# Antibody mutants against a Bradyrhizobium ribosomal subunit interface protein

An arginine projects from a helix in the middle of this binding site, where both chains of an antibody Fv meet it. The target is the ribosomal subunit interface protein from Bradyrhizobium, possibly just one domain of it. All structures and binding effects here come from computation, with no experimental measurement.

Target sequence: MLIDVRTDGNVEAGEQLSQDVKASLHAVLHRYEDQVRRIDVQLSDAVSHKPSHDDKSCKIEVHRDGGEPIVAAHQDSFMEQAVRGAVHKLKRALDHAFGKEAVSDQLRDHR

Starting Fv: VH: QITLKESGPTLVKPTQTLTLTCTVSGFSVASSFVHWIRQPPGKALEWLGVISYSGKTVYNAAFMSRLTITKDNSKNQVVLTMNNMDPVDTATYYCARPGKLTYAFLYWGQGTLVTVSS VL: DIQMTQSPSSLSASVGDRVTITCKASQDIFEFLAWYQQKPGKAPKLLIYDASNRHTGVPDRFSGSGYGTDFTFTISSLQPEDIATYFCQQDLDPPLTFGQGTKLEIK

Structure prediction before any mutation:
């Protein structure tokens, strides 16, 4: 499962944060590995001259064989929590997308 | 071993400034989050705020006008300063560290009771 | 701010009983809920994170479930050492907020 972590704006993303993001995605998404081709993670910071409560953003795009990318995003005051929120939203979106597909296959076989 | 320990005065007069120090061991404040949380006697825990490894702070809006959290990476310490103390601020004060990529608190100090009275 | 409402405020039960405590969030917090045990004079101890995951070393009799706004904490067979106050916490967004607690006593 290829995971690309990119930064934008005023984000300082060290090797440790990149590794933690990859580990979190592997731990949460391992059961979908055969259906997922690539995961793109974008870490960004909002406008640096404006104070903000939730100025850190994490956007995750999951590219799969056949179909639109599955996208999840979250904002928080800290990048680590923006990542956590985005990974959670992604897990929910993947469970719905692939869970629906699995249920549909079971119903077809049951006929 | 990861430990946190709160230290500072246990009695403060109304209007005075409280200063508490959290001294940590087994991890670095330069690479971790440290939160301050208090518990009035017999009441729910109240989150006060957090300081990140980079020094960024987020405060509970209910306290932010009189609350400051700072740190000293070389001493491995985090400092809570709360101005204009009132008897309703009587509470046990804790510093705490979350687990990785979470706000759930794995590690807590033992807590220090601060009494605000004349 | 996300309000956490916990029920009941106190509970009395016998050793071996199943104990259930509920926690309701004022808005969707997904699975971002933790449960803590606090004994008198001690700091809280994390039992459950992400609504249903036991922290390492927490006995199997402790469990959690729920998603969204309604959460449940269960002790399947109450033990004498389980006398404590139990709190839920939402950990989605600052300000982090806690339930008012459930004081558990053993008859």

Numbering runs sequentially along each chain, without an antibody numbering scheme. The arginine, target Arg84, pairs with light-chain Asp50 and Asp91. To one side, the heavy chain covers target Phe78 and Glu80; to the other, the light chain follows the helix past target His88, Lys89 and Arg92. Each mutant is compared with the reference, meaning the best design so far.

## 1. Heavy-chain Tyr103His

Heavy-chain Tyr103His ranks lower than the starting Fv, which remains the reference. This CDR-H3 tyrosine hydrogen-bonds to target Asp76 and rests against target Gln81. Histidine is smaller and may fill that space poorly, but the mutant has no reliable modelled pose to confirm it.

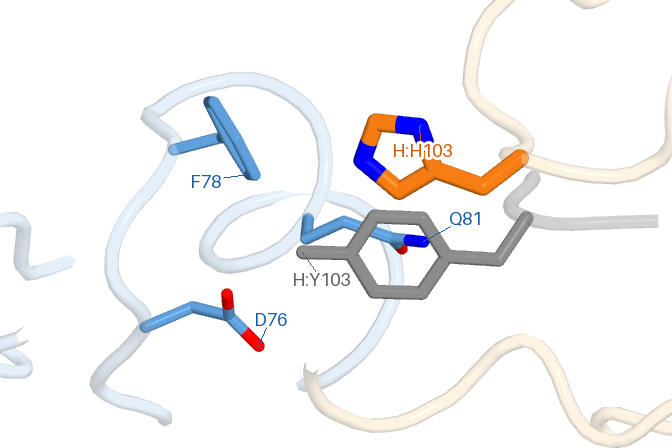
Heavy-chain Tyr103His near target Asp76, Phe78 and Gln81, with the old side chain gray, the new one orange and target residues blue. Here and below, any dashes link polar atoms that lie close in one sampled model; the discussion ignores those that don't recur across predictions.

## 2. Light-chain Pro94Lys

Predicted affinity increases with light-chain Pro94Lys, and this mutant becomes the reference. The CDR-L3 proline has no consistent target contact, whereas lysine forms a salt bridge with target Asp76. An unfavorable approach between light-chain Asp93 and that same aspartate also disappears, so better charge matching is the likely explanation.

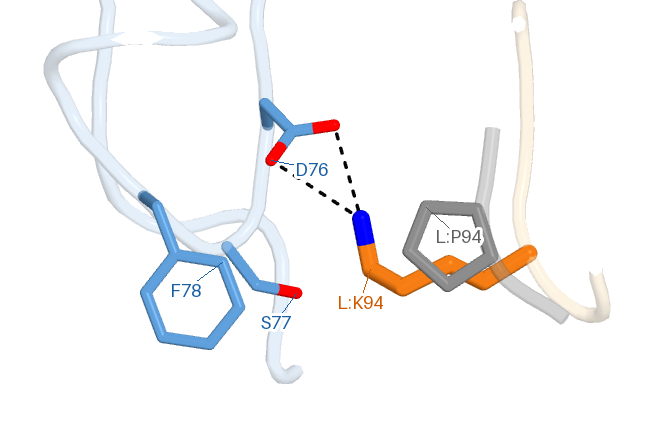
Light-chain Pro94Lys with target Asp76, Ser77 and Phe78.

## 3. Heavy-chain Thr102Ser + Tyr103Trp

Heavy-chain Thr102Ser + Tyr103Trp scores about level with the reference and is not kept. Serine loses threonine's backbone hydrogen bond to target Gln81 and only grazes target Arg84. Tryptophan gives up the bond to target Asp76 but lies against target Phe78 as well as Gln81. Extra ring contact may offset the lost bonds, although the mutations cannot be judged separately.

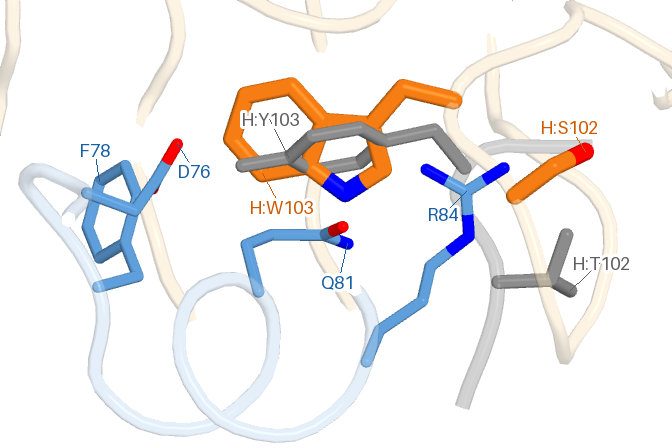
Heavy-chain Thr102Ser + Tyr103Trp with target Asp76, Phe78, Gln81 and Arg84.

## 4. Heavy-chain Leu101Phe

The predicted effect of heavy-chain Leu101Phe is neutral, so the reference stands. Both residues make a backbone hydrogen bond from CDR-H3 to target Arg84. Phenylalanine also reaches target Leu17, Asp20, Val21, Glu80 and Val83. That partly hydrophobic patch seems suited to a ring, and the contacts do not explain the lack of gain.

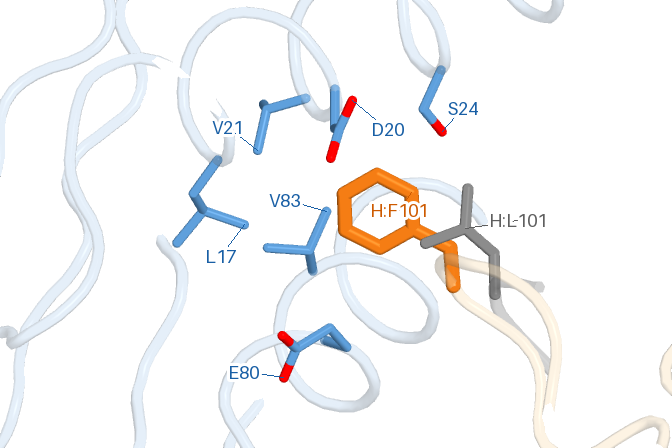
Heavy-chain Leu101Phe among target Leu17, Asp20, Val21, Glu80 and Val83.

## 5. Light-chain Phe32Arg

Light-chain Phe32Arg scores far below the reference. The CDR-L1 phenylalanine lies over target Arg84, Gly85 and His88, where glycine's lack of a side chain lets a flat ring approach the helix. The mutant cannot be placed with confidence. Losing the ring probably hurts, and positive charge beside target Arg84 may add to the cost.

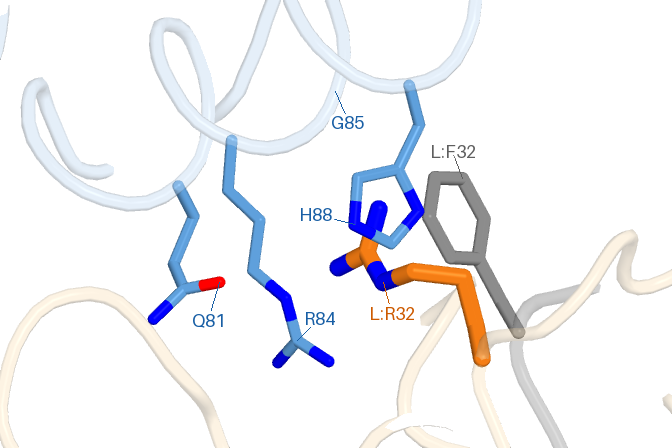
Light-chain Phe32Arg beside target Arg84, Gly85 and His88.

## 6. Heavy-chain Leu101Phe + light-chain Phe30Trp

Heavy-chain Leu101Phe + light-chain Phe30Trp ranks far higher, and both mutations enter the reference. In CDR-L1, phenylalanine touches only target Lys89, while the broader tryptophan also covers target His88. Light-chain Tyr67 gains contact with that histidine as light-chain Glu31 and Asp50 lose their packing against it.

Heavy-chain Phe101 repeats its contacts from mutant 4. Since it is neutral there, the gain probably comes from the tryptophan, alone or in cooperation with it.

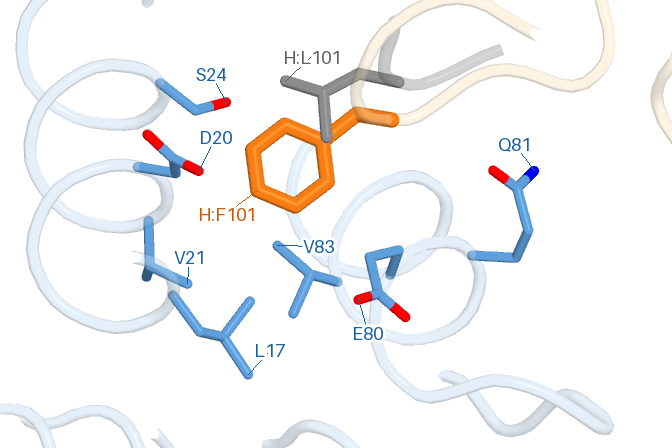
Heavy-chain Leu101Phe in the double mutant, with target Leu17, Asp20, Val21, Glu80 and Val83.

## 7. Heavy-chain Thr102Asp + light-chain Glu31Ser

For heavy-chain Thr102Asp + light-chain Glu31Ser, the predicted effect is positive, and both are carried forward. Aspartate trades threonine's backbone hydrogen bond to target Gln81 for contact with target Arg84, while heavy-chain Phe101 loses its backbone bond to that arginine. Serine merely brushes target His88, to which glutamate was hydrogen-bonded. An acid near the arginine may be favorable, but no salt bridge is modelled for it, and neither mutation can take sole credit.

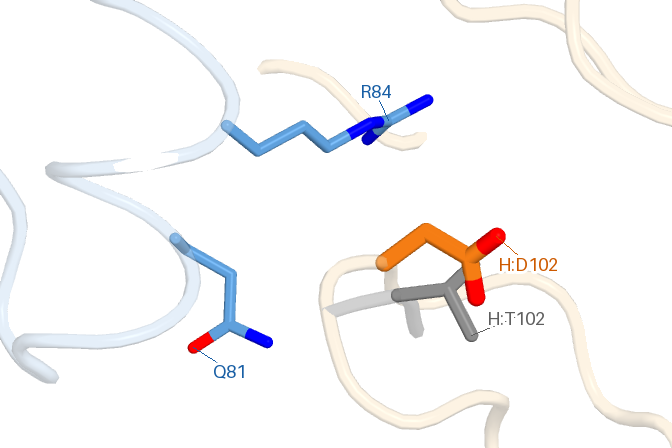
Heavy-chain Thr102Asp with target Gln81 and Arg84.

## 8. Light-chain Trp30Asp + Ser31Glu

Predicted affinity decreases sharply with light-chain Trp30Asp + Ser31Glu. In the reference, the tryptophan spans target His74, His88 and Lys89; aspartate finds no lasting partner. Glutamate restores its hydrogen bond to target His88, but light-chain Tyr67 loses hold of that residue. The missing ring is a plausible cause, though this pair does not isolate it.

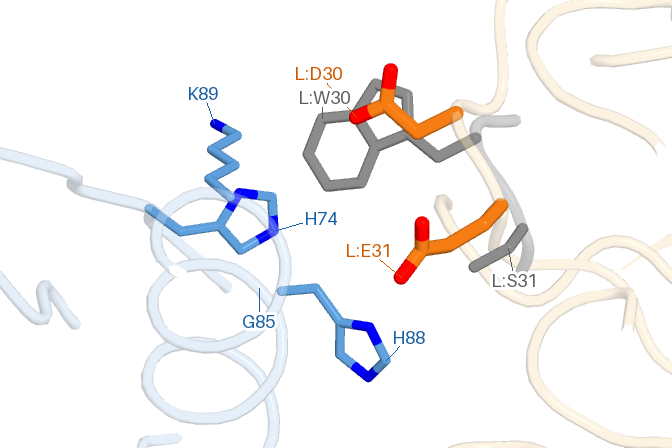
Light-chain Trp30Asp + Ser31Glu near target His74, Gly85, His88 and Lys89.

## 9. Heavy-chain Phe101Tyr + light-chain Trp30Tyr

Heavy-chain Phe101Tyr + light-chain Trp30Tyr ranks lower than the reference. The heavy-chain tyrosine adds a hydrogen bond to target Asp20 and touches target Leu17 and Arg84, but leaves Val83. The light-chain tyrosine keeps target Lys89 while losing His74 and His88. Either reduced coverage of the histidines or a hydroxyl in a partly hydrophobic patch could be responsible.

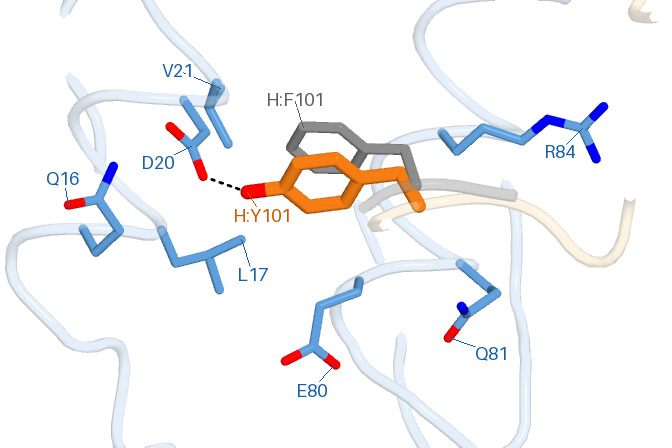
Heavy-chain Phe101Tyr with target Leu17, Asp20, Glu80 and Arg84.

## 10. Light-chain Phe32Glu

Light-chain Phe32Glu has a strongly negative predicted effect. Glutamate looks complementary, forming a salt bridge with target Arg84 and a hydrogen bond with target His88. However, the ring's packing over target Arg84 and Gly85 is gone. A charged group pays to shed its water, and the new bonds apparently cannot cover both that cost and the lost surface.

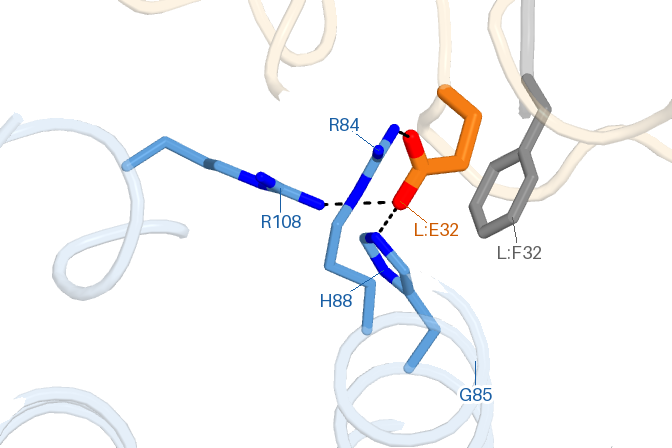
Light-chain Phe32Glu with target Arg84, Gly85 and His88.

## 11. Light-chain Trp30Asp

On its own, light-chain Trp30Asp ranks far lower. Here aspartate hydrogen-bonds to target His88 and forms a salt bridge with target Arg92. Tryptophan's spread across target His74, His88 and Lys89 is lost, and light-chain Tyr67 again disengages from target His88. This mutation is sufficient for a large drop like that of mutant 8, suggesting that broad contact matters more here than polar pairing.

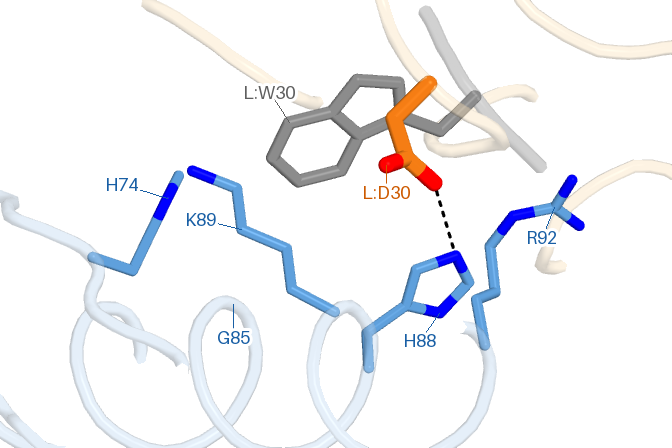
Light-chain Trp30Asp with target His74, His88, Lys89 and Arg92.

## 12. Heavy-chain Tyr53Arg

With heavy-chain Tyr53Arg, the design scores far below the reference. The CDR-H2 tyrosine both leans on target Glu80 and hydrogen-bonds to it. Arginine makes a salt bridge instead, but the binding pose moves, and heavy-chain Lys56 loses its salt bridge to target Asp55 while nearing the target's own Lys56. The new charge pair seems to come at the expense of the surrounding fit.

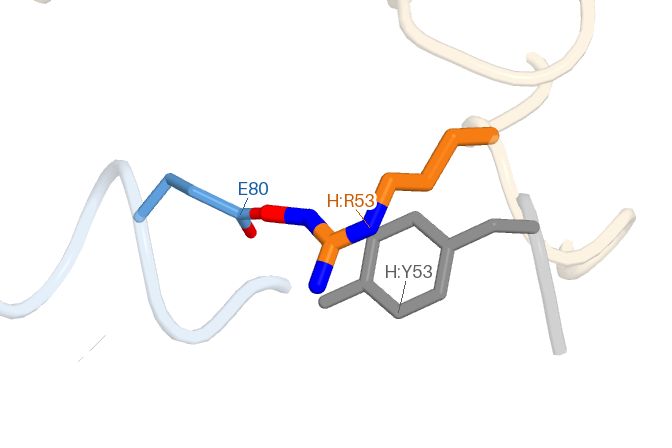
Heavy-chain Tyr53Arg beside target Glu80.

## 13. Heavy-chain Ser31Asn + Phe101Leu

Heavy-chain Ser31Asn + Phe101Leu greatly decreases predicted affinity. Position 31, in CDR-H1, has no persistent target contact with either side chain. Leucine at 101 gives up the ring's contacts with target Asp20, Glu80 and Val83. That is the visible loss, yet leucine and phenylalanine tie in mutant 4. The ring may matter more in this background, or asparagine may act indirectly.

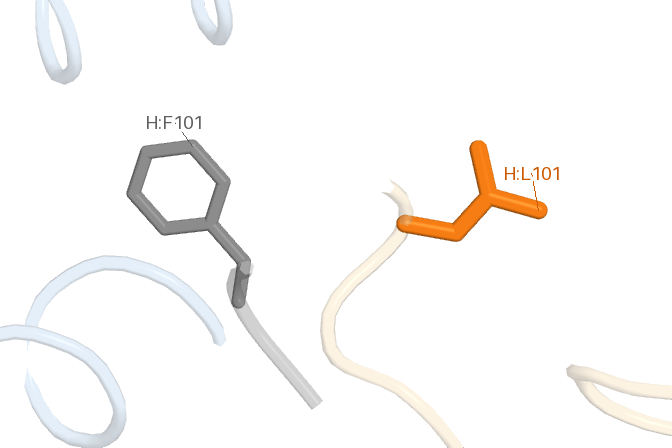
Heavy-chain Phe101Leu, with the old binder laid onto the new pose and no target residue close enough to draw.

## 14. Light-chain Phe32Asn

Light-chain Phe32Asn ranks far lower than the reference. Asparagine hydrogen-bonds to target Arg84 but does not reproduce the packing along target Arg84, Gly85 and His88. Elsewhere, heavy-chain Tyr103 loses its bond to target Asp76. Basic, acidic and neutral polar replacements all fare poorly, which points to the missing ring as their common problem.

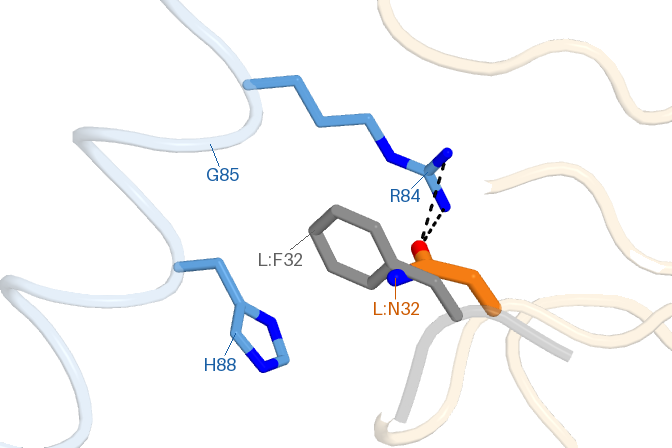
Light-chain Phe32Asn near target Arg84, Gly85 and His88.

## 15. Heavy-chain Phe33Leu

The predicted effect of heavy-chain Phe33Leu is strongly negative. This CDR-H1 phenylalanine bridges target Phe78 and Glu80, whereas leucine reaches only Phe78. Hydrophobicity alone appears insufficient, and the ring's reach and flat shape probably help it span the junction of loop and helix.

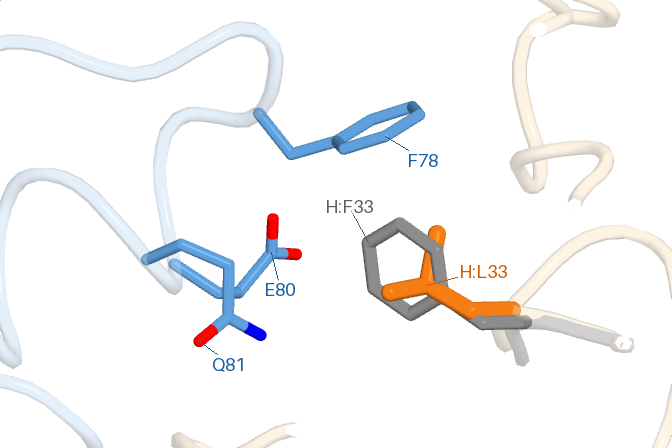
Heavy-chain Phe33Leu with target Phe78, Glu80 and Gln81.

## 16. Heavy-chain Phe33Tyr + light-chain Phe32Leu

Heavy-chain Phe33Tyr + light-chain Phe32Leu scores far below the reference. One mutation adds a hydroxyl to the ring beside target Phe78 and Glu80; the other removes the ring over target Arg84, Gly85 and His88. No dependable pose emerges. The drop fits the sensitivity of light-chain position 32, so tyrosine's own effect remains open.

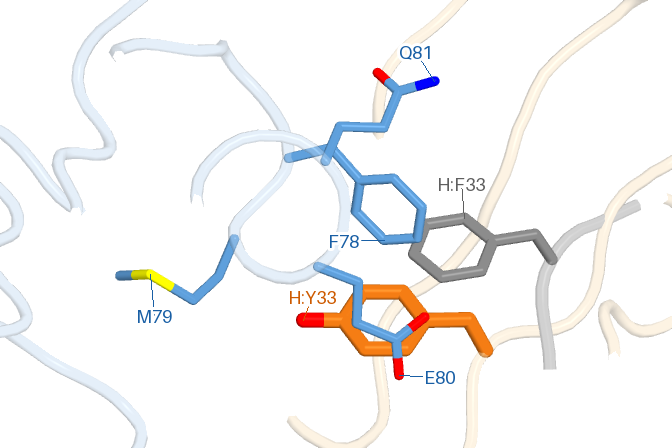
Heavy-chain Phe33Tyr near target Phe78, Met79, Glu80 and Gln81.

## 17. Heavy-chain Tyr103Leu + light-chain Trp30Phe

Combining heavy-chain Tyr103Leu + light-chain Trp30Phe decreases predicted affinity steeply. Leucine lacks the ring and hydroxyl that meet target Gln81 and Asp76, and phenylalanine offers less surface to target His74, His88 and Lys89. The modelled complex is too uncertain to read new contacts from, but mutants 1 and 6 suggest that both mutations could contribute.

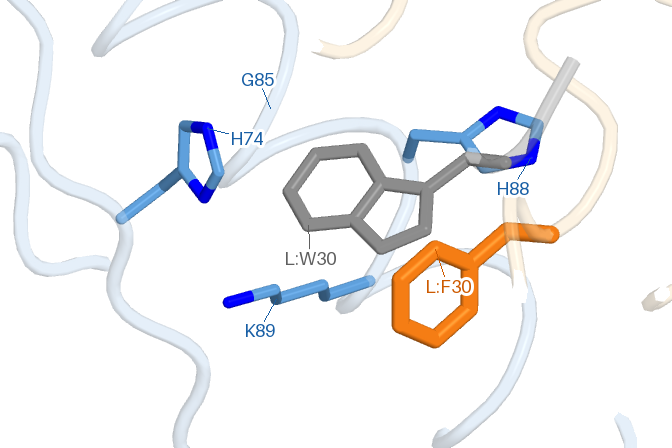
Light-chain Trp30Phe with target His74, Gly85, His88 and Lys89.

## 18. Light-chain Trp30Arg

Light-chain Trp30Arg ranks far lower. Arginine keeps contact with target Lys89 and hydrogen-bonds to the backbone of target Gly85, but does not cover target His74 or His88. Light-chain Tyr67 also loses its contacts with target His88. A long, charged side chain seems a poor substitute for a broad ring on this already basic surface.

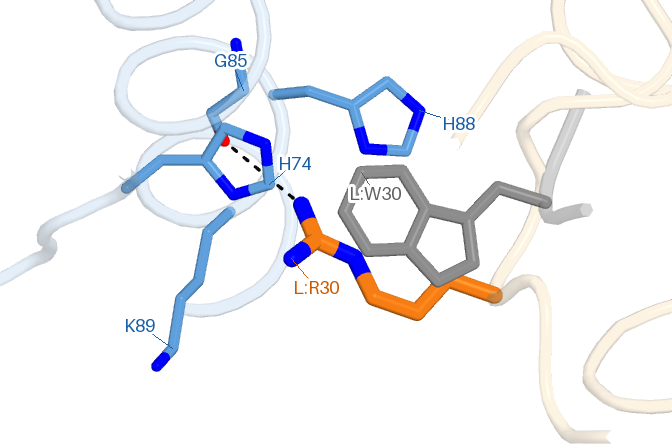
Light-chain Trp30Arg beside target His74, Gly85, His88 and Lys89.

## The best design and what the target wants

Mutant 7 is the best overall and ranks far higher than the start, with a moderately confident predicted interface. It carries heavy-chain Leu101Phe + Thr102Asp and light-chain Phe30Trp + Glu31Ser + Pro94Lys.

Final Fv: VH: QITLKESGPTLVKPTQTLTLTCTVSGFSVASSFVHWIRQPPGKALEWLGVISYSGKTVYNAAFMSRLTITKDNSKNQVVLTMNNMDPVDTATYYCARPGKFDYAFLYWGQGTLVTVSS VL: DIQMTQSPSSLSASVGDRVTITCKASQDIWSFLAWYQQKPGKAPKLLIYDASNRHTGVPDRFSGSGYGTDFTFTISSLQPEDIATYFCQQDLDKPLTFGQGTKLEIK

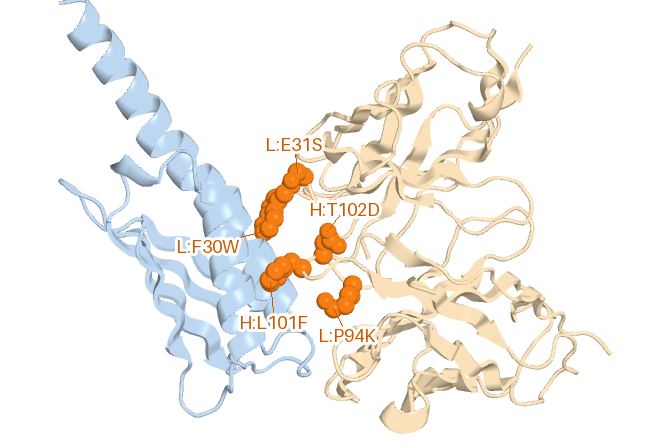
The final complex, with the target pale blue, the binder pale orange and side chains that differ from the start as orange spheres.

The predictions favor aromatic coverage of the target helix: light-chain Phe32 over target Arg84, Gly85 and His88, and light-chain Trp30 across target His74, His88 and Lys89. Around target Phe78, Glu80 and Gln81, they favor heavy-chain Phe33, Tyr53 and a large ring at 103, where tryptophan is tolerated alongside Ser102. Heavy-chain Phe101 is worth retaining, though its value may depend on context.

Charge is favored where it adds a partner without displacing a ring, as with light-chain Lys94 opposite target Asp76. Heavy-chain Asp102 and light-chain Ser31 are supported as a pair, while the salt bridges from light-chain Asp50 and Asp91 to target Arg84 are present but untested. The predictions argue against shrinking the interface rings or exchanging them for polar or charged side chains, even when the replacement gains a hydrogen bond or salt bridge.